The target was a DUF3617 family protein from Erythrobacteraceae: MVRERAVRLAFAAAAAFFAMSWPVAAQAPELAMLDQLDKGNWQLRLRTDGSQRSICVRTGRELIQIRHRQSGCSHFVVQDEPNEVTVQYTCRGDGYGRTTIRREGNALVQIRSQGIQGGAPFSLEGEARRTGAC

The starting binder was a nanobody (VHH), numbered sequentially along its chain: QVQLQESGGGLVQAGGSLRLSCAASGTISRILFMGWYRQAPGKEREFVAAILSDGFFFYADSVKGRFTISRDNAKNTVYLQMNSLKPEDTAVYYCAVLVRGPGTPKQKFYWGQGTQVTVSS

Backbone model:
């Protein structure tokens, strides 16, 4: 048996070098798809109950918490792709949600959001479209 | 027009395990949500765990790491595996299902009758 101490160390070092060589310098900003959305007033039309409402979009993140309208909720990115993002959020004391936003254009998205608010489940589907300035 | 059949509750010593089952039957077009709530004596009903139609799941902080929710889609059945049970888990456990009817955006929430879970110290 060759005492391959250097080989074993080289193998472990190679594994470490592989992990260290992972390209992170070219990472896009988190949720970059939402940054691409046109700023302004958007009309959200919910297919689930036929309701509509206006949302002033400045960063795109306003479309994440469509049921939980309070601030201070934590967000966890589940999916972050060029045309589709999914964010799970938690509002301590009032539940949580999981929202998927699919971009069909910079002024048009499809939104699905499911979760719990105040102990009650919700499941929303709808379309948001930019209609003008806030 | 949706019926929920719960089973699996009972008396167990602290540290023990139970598995709850809830089978949904009847006129079911699309299940959006299947989950579990519980109500301890003198307390409000609280959320425990749920599984969504796309397979994602949520747990209350108090049960994470101890409880596991799962679903059998062919049987429209949701399970709650409860491990490392504590006396504070003592409650009536309710199955809950959110269903969307055929050809409509309307949604209806159905409750089970509840199954007692008692954890002795």

All structures and binding effects described here were computed, and none was measured experimentally.

## Variant 1: Phe33Glu

The first substitution, Phe33Glu, replaced an aromatic ring in the binder's CDR1 with an acid. The starting design had no reliable docked position, so no contacts could be assigned to Phe33. The predicted effect was negative, and the substitution was dropped. The variant's placement was also uncertain, leaving no structural explanation.

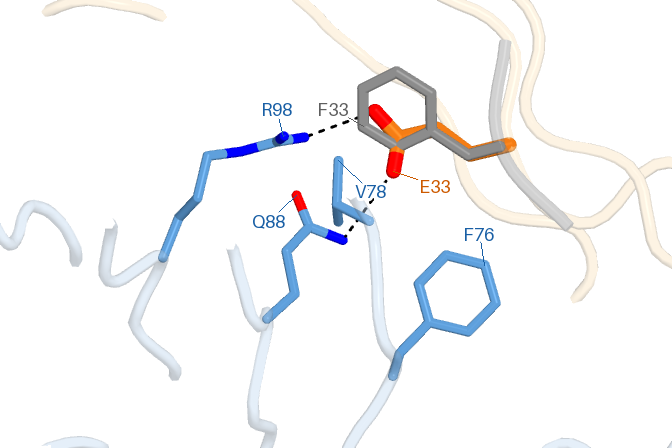
Phe33Glu near target Phe76, Val78, Gln88 and Arg98, with the old binder laid onto the new pose (old side chain gray, new one orange, target residues blue). In every panel, a dashed line is a polar contact in that particular model; the discussion ignores those that don't recur across predictions.

## Variant 2: Pro105Asn

Pro105Asn exchanged a rigid CDR3 residue, whose partners were unknown, for a small polar one. The predicted effect was neutral, so the starting design stayed in place. Asn105 lay against Arg47 and Thr48 in a target loop, but these contacts brought no evident advantage.

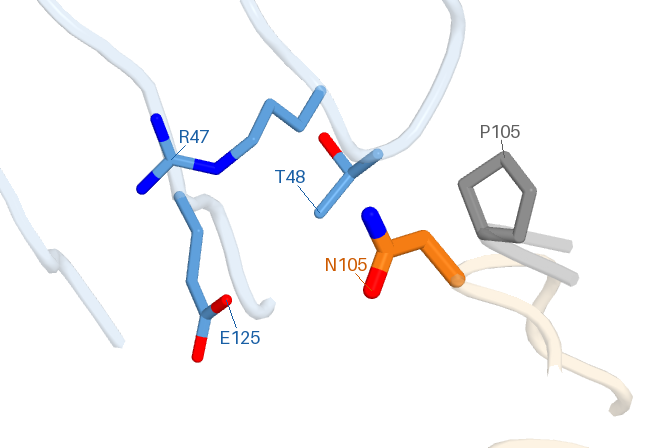
Pro105Asn beside target Arg47, Thr48 and Glu125.

## Variant 3: Leu52Lys and Arg100Asn

Leu52Lys added a positive charge to CDR2, while Arg100Asn removed one from CDR3. Neither original residue had contacts that could be trusted. Together they had a negative predicted effect and were discarded. No dependable complex emerged, and the two contributions could not be separated.

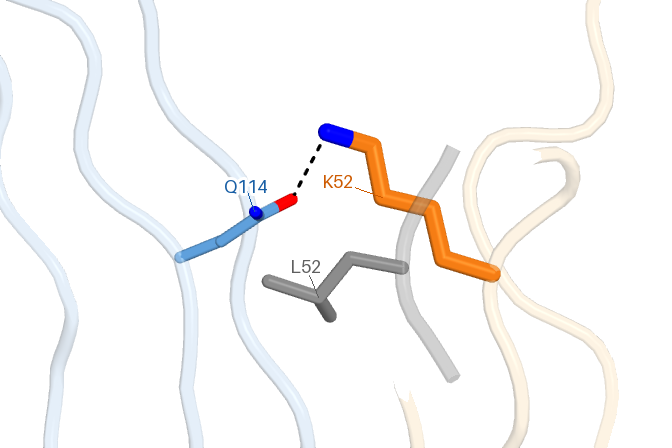
Leu52Lys beside target Gln114.

## Variant 4: Phe33Gly and Leu52Gln

Phe33Gly removed a CDR1 side chain, and Leu52Gln made a CDR2 side chain polar. What either original residue touched was still unresolved. The prediction for the pair was negative, and neither was kept. Losing two hydrophobic groups may have cost packing, but the binder's position was too uncertain to show this.

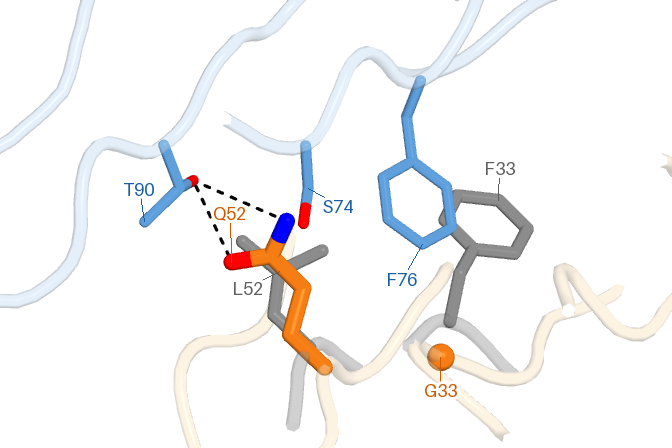
Phe33Gly and Leu52Gln with target Ser74, Phe76 and Thr90, the old binder laid onto the new pose.

## Variant 5: Leu52Gln

Leu52Gln was next made alone in the starting design, where the leucine had no established partner. Its predicted effect was negative, and it was set aside. Although no reliable contacts explained why, glutamine was evidently unfavorable here even with Phe33 intact.

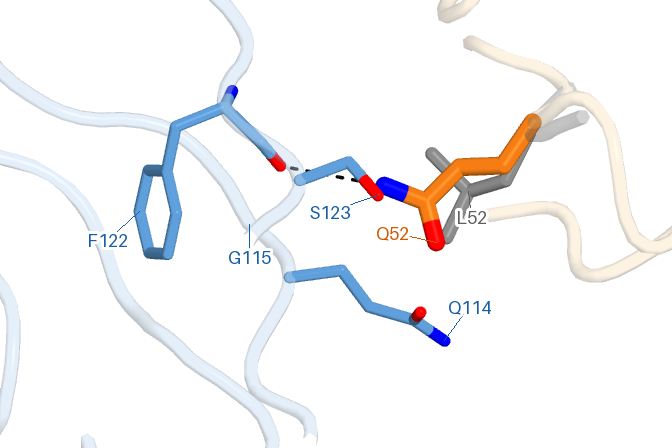
Leu52Gln near target Gln114, Gly115, Phe122 and Ser123.

## Variant 6: Phe109Tyr

Phe109Tyr added a hydroxyl to a CDR3 ring whose contacts were undetermined. This had a negative predicted effect, so phenylalanine remained. A hydroxyl can be costly to bury without a hydrogen-bond partner, though the poorly defined complex could not confirm that explanation.

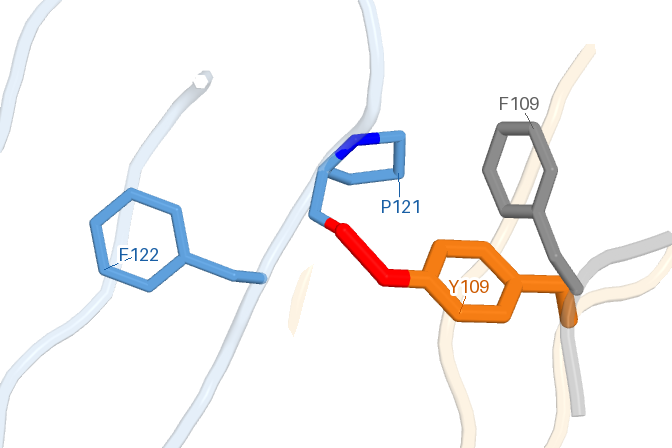
Phe109Tyr beside target Pro121 and Phe122.

## Variant 7: Phe57Thr

Phe57Thr replaced the middle of three consecutive phenylalanines in CDR2, a residue with no assignable contacts. The predicted effect was positive, and the variant became the best design so far. The binder now had a credible position on the target, yet Thr57 made no consistent contact with it. The benefit was probably indirect, perhaps through threonine's preference for an extended backbone.

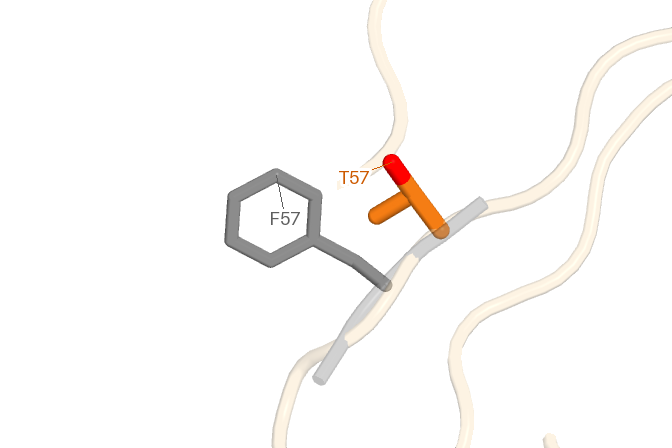
Phe57Thr, with no target residue close enough to be drawn.

## Variant 8: Phe109Thr

In the best design so far, the binder's Phe109 rested on the target's Pro121. Phe109Thr replaced that ring with a short, polar side chain. The predicted effect proved negative, and the substitution was rejected. The complex became uncertain again. Aromatic faces pack well against proline, and the results with both threonine and tyrosine suggested a preference for a wholly nonpolar ring here.

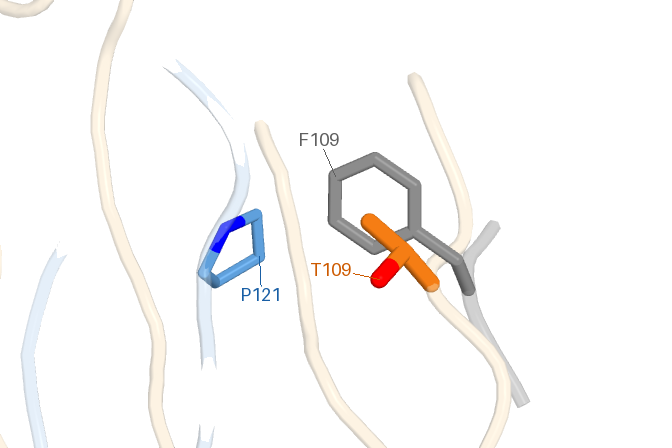
Phe109Thr beside target Pro121.

## Variant 9: Leu52Thr and Thr57Tyr

Leu52Thr and Thr57Tyr were combined in CDR2. Leu52 had packed against the target's Gln114, while Thr57 had no regular partner. With a positive predicted effect, the pair was carried forward.

Thr52 kept the packing and added a hydrogen bond to Gln114, whereas Tyr57 remained without a stable contact. The binder's Ser53 also hydrogen-bonded to Gln114, and its Asp54 packed against that residue and switched its salt bridge from target Arg98 to Arg112. Binder Phe56 lost its packing on target Gln88, and binder Arg100 lost a salt bridge to target Glu125. A short polar residue at 52 may have suited Gln114 better than the longer ones tried earlier, but neither substitution could be credited alone.

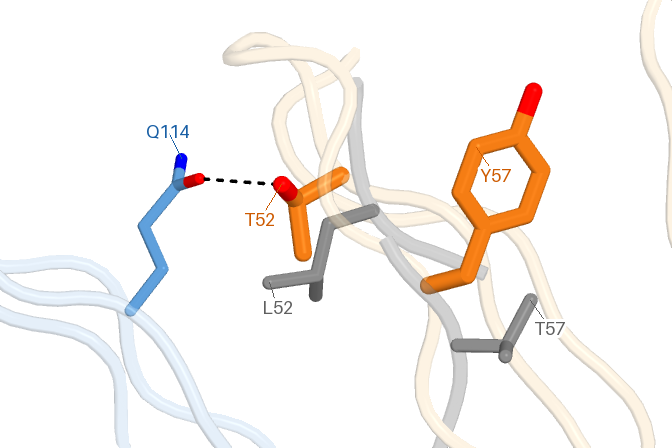
Leu52Thr and Thr57Tyr, with target Gln114.

## Variant 10: Phe58Ser and Pro105Asp

Phe58Ser in CDR2 was paired with Pro105Asp in CDR3. Phe58 had covered the target's Tyr96, Gly97, Gln114 and Gly115, while Pro105 only grazed its Arg47 and Thr48. The predicted effect was strongly negative, and both were discarded. The binder no longer docked reliably. Glycines leave flat, exposed patches on a strand that a ring can cover and serine cannot, so losing Phe58 was the likelier cause, although it was not tested separately.

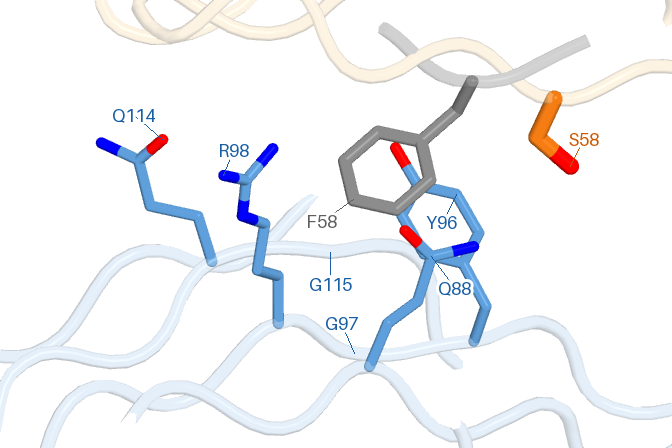
Phe58Ser near target Gln88, Tyr96, Gly97, Arg98, Gln114 and Gly115.

## Variant 11: Phe33Tyr

Phe33Tyr extended a CDR1 ring that now packed against the target's Ile116 and Pro121. A large negative effect was predicted, and the substitution was not retained. No trustworthy complex remained. This nonpolar patch may have had little room for extra length or a polar tip, which would also fit the earlier result with glutamate.

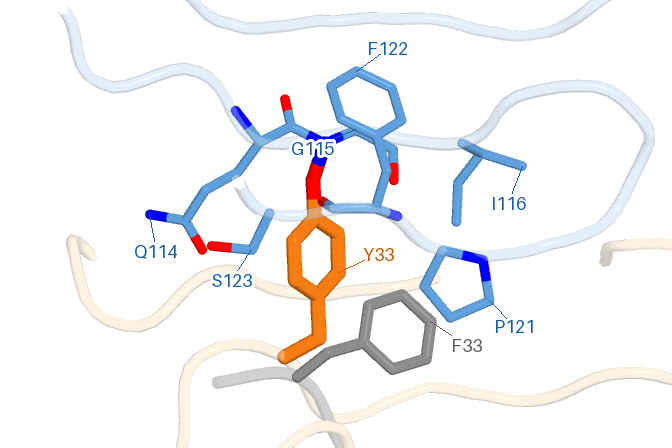
Phe33Tyr near target Gln114, Gly115, Ile116, Pro121, Phe122 and Ser123.

## Variant 12: Phe33Ile

Phe33Ile placed a branched aliphatic side chain where the same ring had met target Ile116 and Pro121. Here the predicted effect was positive, giving a new best design so far. Ile33 packed only on Pro121, but the binder's Leu98 gained contact with the target's Phe122, while binder Asp54 stopped packing on target Gln114. A smaller, still hydrophobic residue probably let neighboring parts of the binder settle against the target.

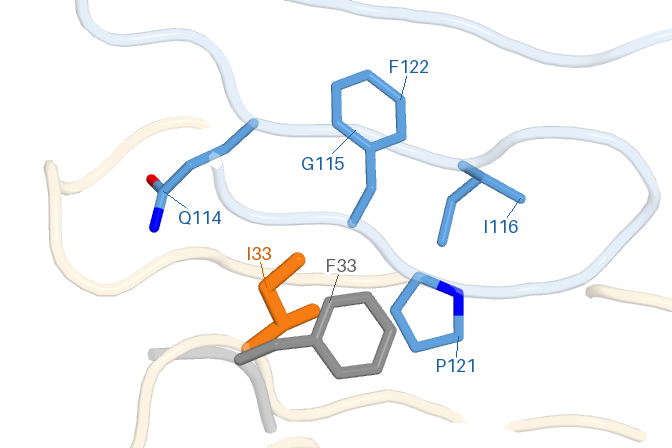
Phe33Ile near target Gln114, Gly115, Ile116, Pro121 and Phe122.

## Variant 13: Ser53Asp and Tyr57Thr

Ser53Asp introduced an acid into CDR2, and Tyr57Thr restored the earlier threonine. Ser53 had hydrogen-bonded to the target's Gln114, and Tyr57 had only brushed its Gln88. The combination had a positive predicted effect and was adopted.

Asp53 preserved the hydrogen bond, Thr57 still scarcely reached Gln88, and binder Thr52 lost its hydrogen bond to Gln114. These contacts did not explain the gain. An acid near the target's Arg112 may have helped, but the return to threonine could equally have contributed.

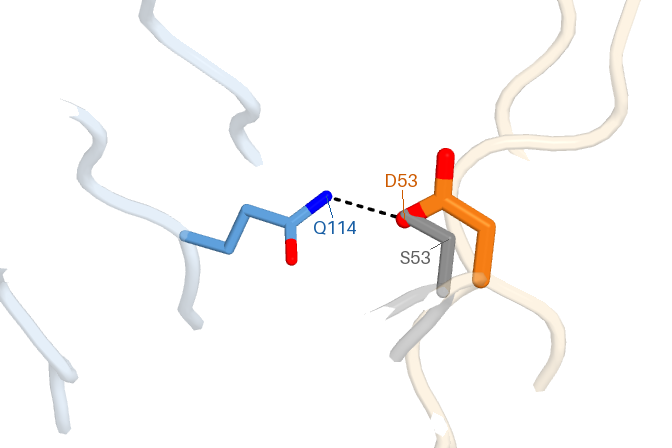
Ser53Asp beside target Gln114.

## Variant 14: Phe56Gly

Phe56Gly removed a CDR2 ring that lay against the target's Arg98. Its predicted effect was positive, and the variant became the best design so far.

Gly56 made only marginal contact with Arg98, and binder Phe58 no longer packed on target Gln114. However, backbone hydrogen bonds appeared from binder Leu32 to target Gln114, from Thr57 to Gln88, and from Tyr59 to Tyr96. All three target residues lay in strands. Removing the ring, or giving the loop glycine's flexibility, probably allowed the binder's main chain to approach them more closely.

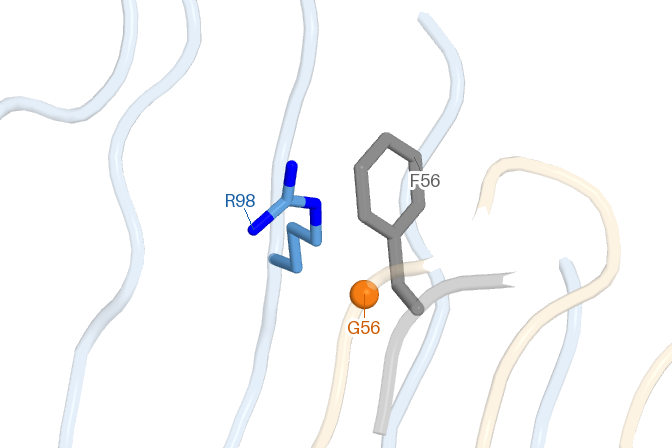
Phe56Gly beside target Arg98.

## Variant 15: Ala50Gln

Ala50Gln lengthened a small CDR2 residue that lightly touched the target's Ile116. The predicted effect was markedly negative, so alanine was kept.

Gln50 hydrogen-bonded to target Tyr96 and packed on both Tyr96 and Ile116. Meanwhile, binder Tyr37 lost its backbone hydrogen bond and packing with target Gly119, and binder Phe58 lost contact with target Gly97. The larger side chain seemed to act as a wedge, making contacts of its own at the expense of its neighbors.

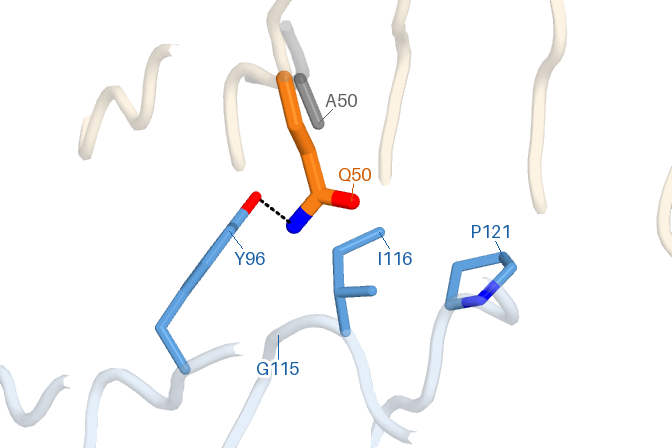
Ala50Gln near target Tyr96, Gly115, Ile116 and Pro121.

## Variant 16: Ile33Leu and Thr57Ser

Ile33Leu in CDR1 and Thr57Ser in CDR2 were both conservative substitutions. Ile33 had packed on target Pro121, and Thr57 had formed a backbone hydrogen bond to target Gln88. The predicted effect was essentially neutral, and the best design so far was unchanged.

Both interactions survived. Binder Ala50 gained packing on target Ile116, Thr52 on Arg98, and Asp53 added a backbone hydrogen bond to Gln114, without a net benefit. Both positions appeared to tolerate close relatives, although offsetting effects could not be excluded.

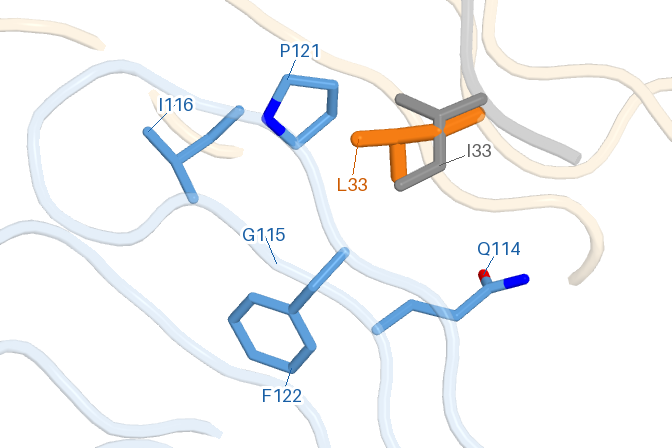
Ile33Leu near target Gln114, Gly115, Ile116, Pro121 and Phe122.

## Variant 17: Asp53Tyr and Phe58Met

Asp53Tyr and Phe58Met were made together in CDR2. By this stage Asp53 formed a salt bridge with target Arg112 and a hydrogen bond to Gln114, while Phe58 covered target Gln88, Tyr96, Gly97, Arg98 and Gly115. The predicted effect was negative, and neither was adopted.

Tyr53 made a backbone hydrogen bond to Gln114 but could not replace the salt bridge. Met58 kept the ring's contacts except Gln88, and binder Ile33 gained packing on Gln114. The lost charge pairing, the loss of a flat aromatic face, or both could have been responsible.

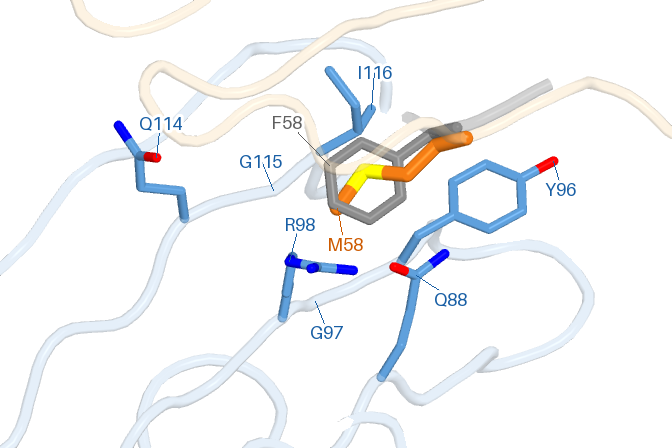
Phe58Met near target Gln88, Tyr96, Gly97, Arg98, Gln114, Gly115 and Ile116.

## The resulting design

The best design overall was variant 14, which carried Phe33Ile, Leu52Thr, Ser53Asp, Phe56Gly and Phe57Thr. Relative to the start, the predicted effect was strongly positive, and the interface was modelled with confidence.

Its sequence was: QVQLQESGGGLVQAGGSLRLSCAASGTISRILIMGWYRQAPGKEREFVAAITDDGGTFYADSVKGRFTISRDNAKNTVYLQMNSLKPEDTAVYYCAVLVRGPGTPKQKFYWGQGTQVTVSS

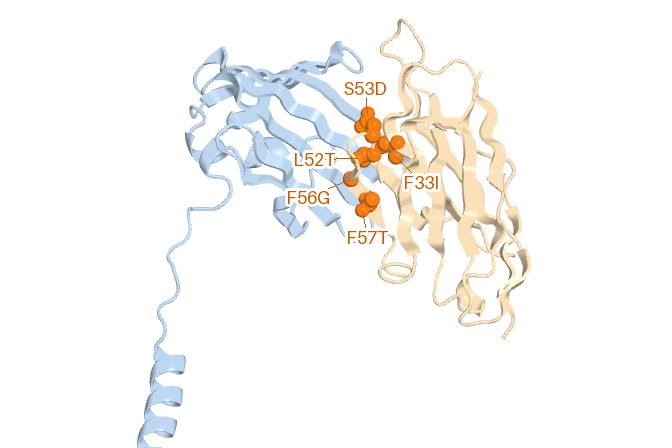
The whole final complex, with the target pale blue, the binder pale orange and side chains that differ from the start as orange spheres.

The predictions favored a binder that lay close against the target's strands and covered their nonpolar patches. Binder Phe58 provided a broad aromatic face over target Gln88, Tyr96, Gly97, Arg98 and Gly115, with framework Phe47 alongside on Tyr96 and Ile116. Target Pro121 was met by binder Ile33, Leu98 and Phe109. A medium-sized aliphatic residue was favored at 33, and phenylalanine at 109.

Polar contacts bordered this packing. Binder Asp53 paired with target Arg112 and hydrogen-bonded to Gln114, against which the compact Thr52 packed. Binder Tyr37 and Gln107 hydrogen-bonded to the backbone of target Gly119 and Ser123, respectively. Small residues at binder positions 50, 56 and 57 appeared to allow a close fit, including the backbone hydrogen bonds made by Leu32, Thr57 and Tyr59.

The predictions disfavored added bulk at binder position 50, a ring at 56, glutamine at 52, and polar or hydroxyl-bearing replacements at 33 and 109. They also went against both paired variants that removed Phe58, one of which gave up the acid at 53. Binder Arg30 remained close to the like-charged target Arg112, a possible repulsion that no variant tested.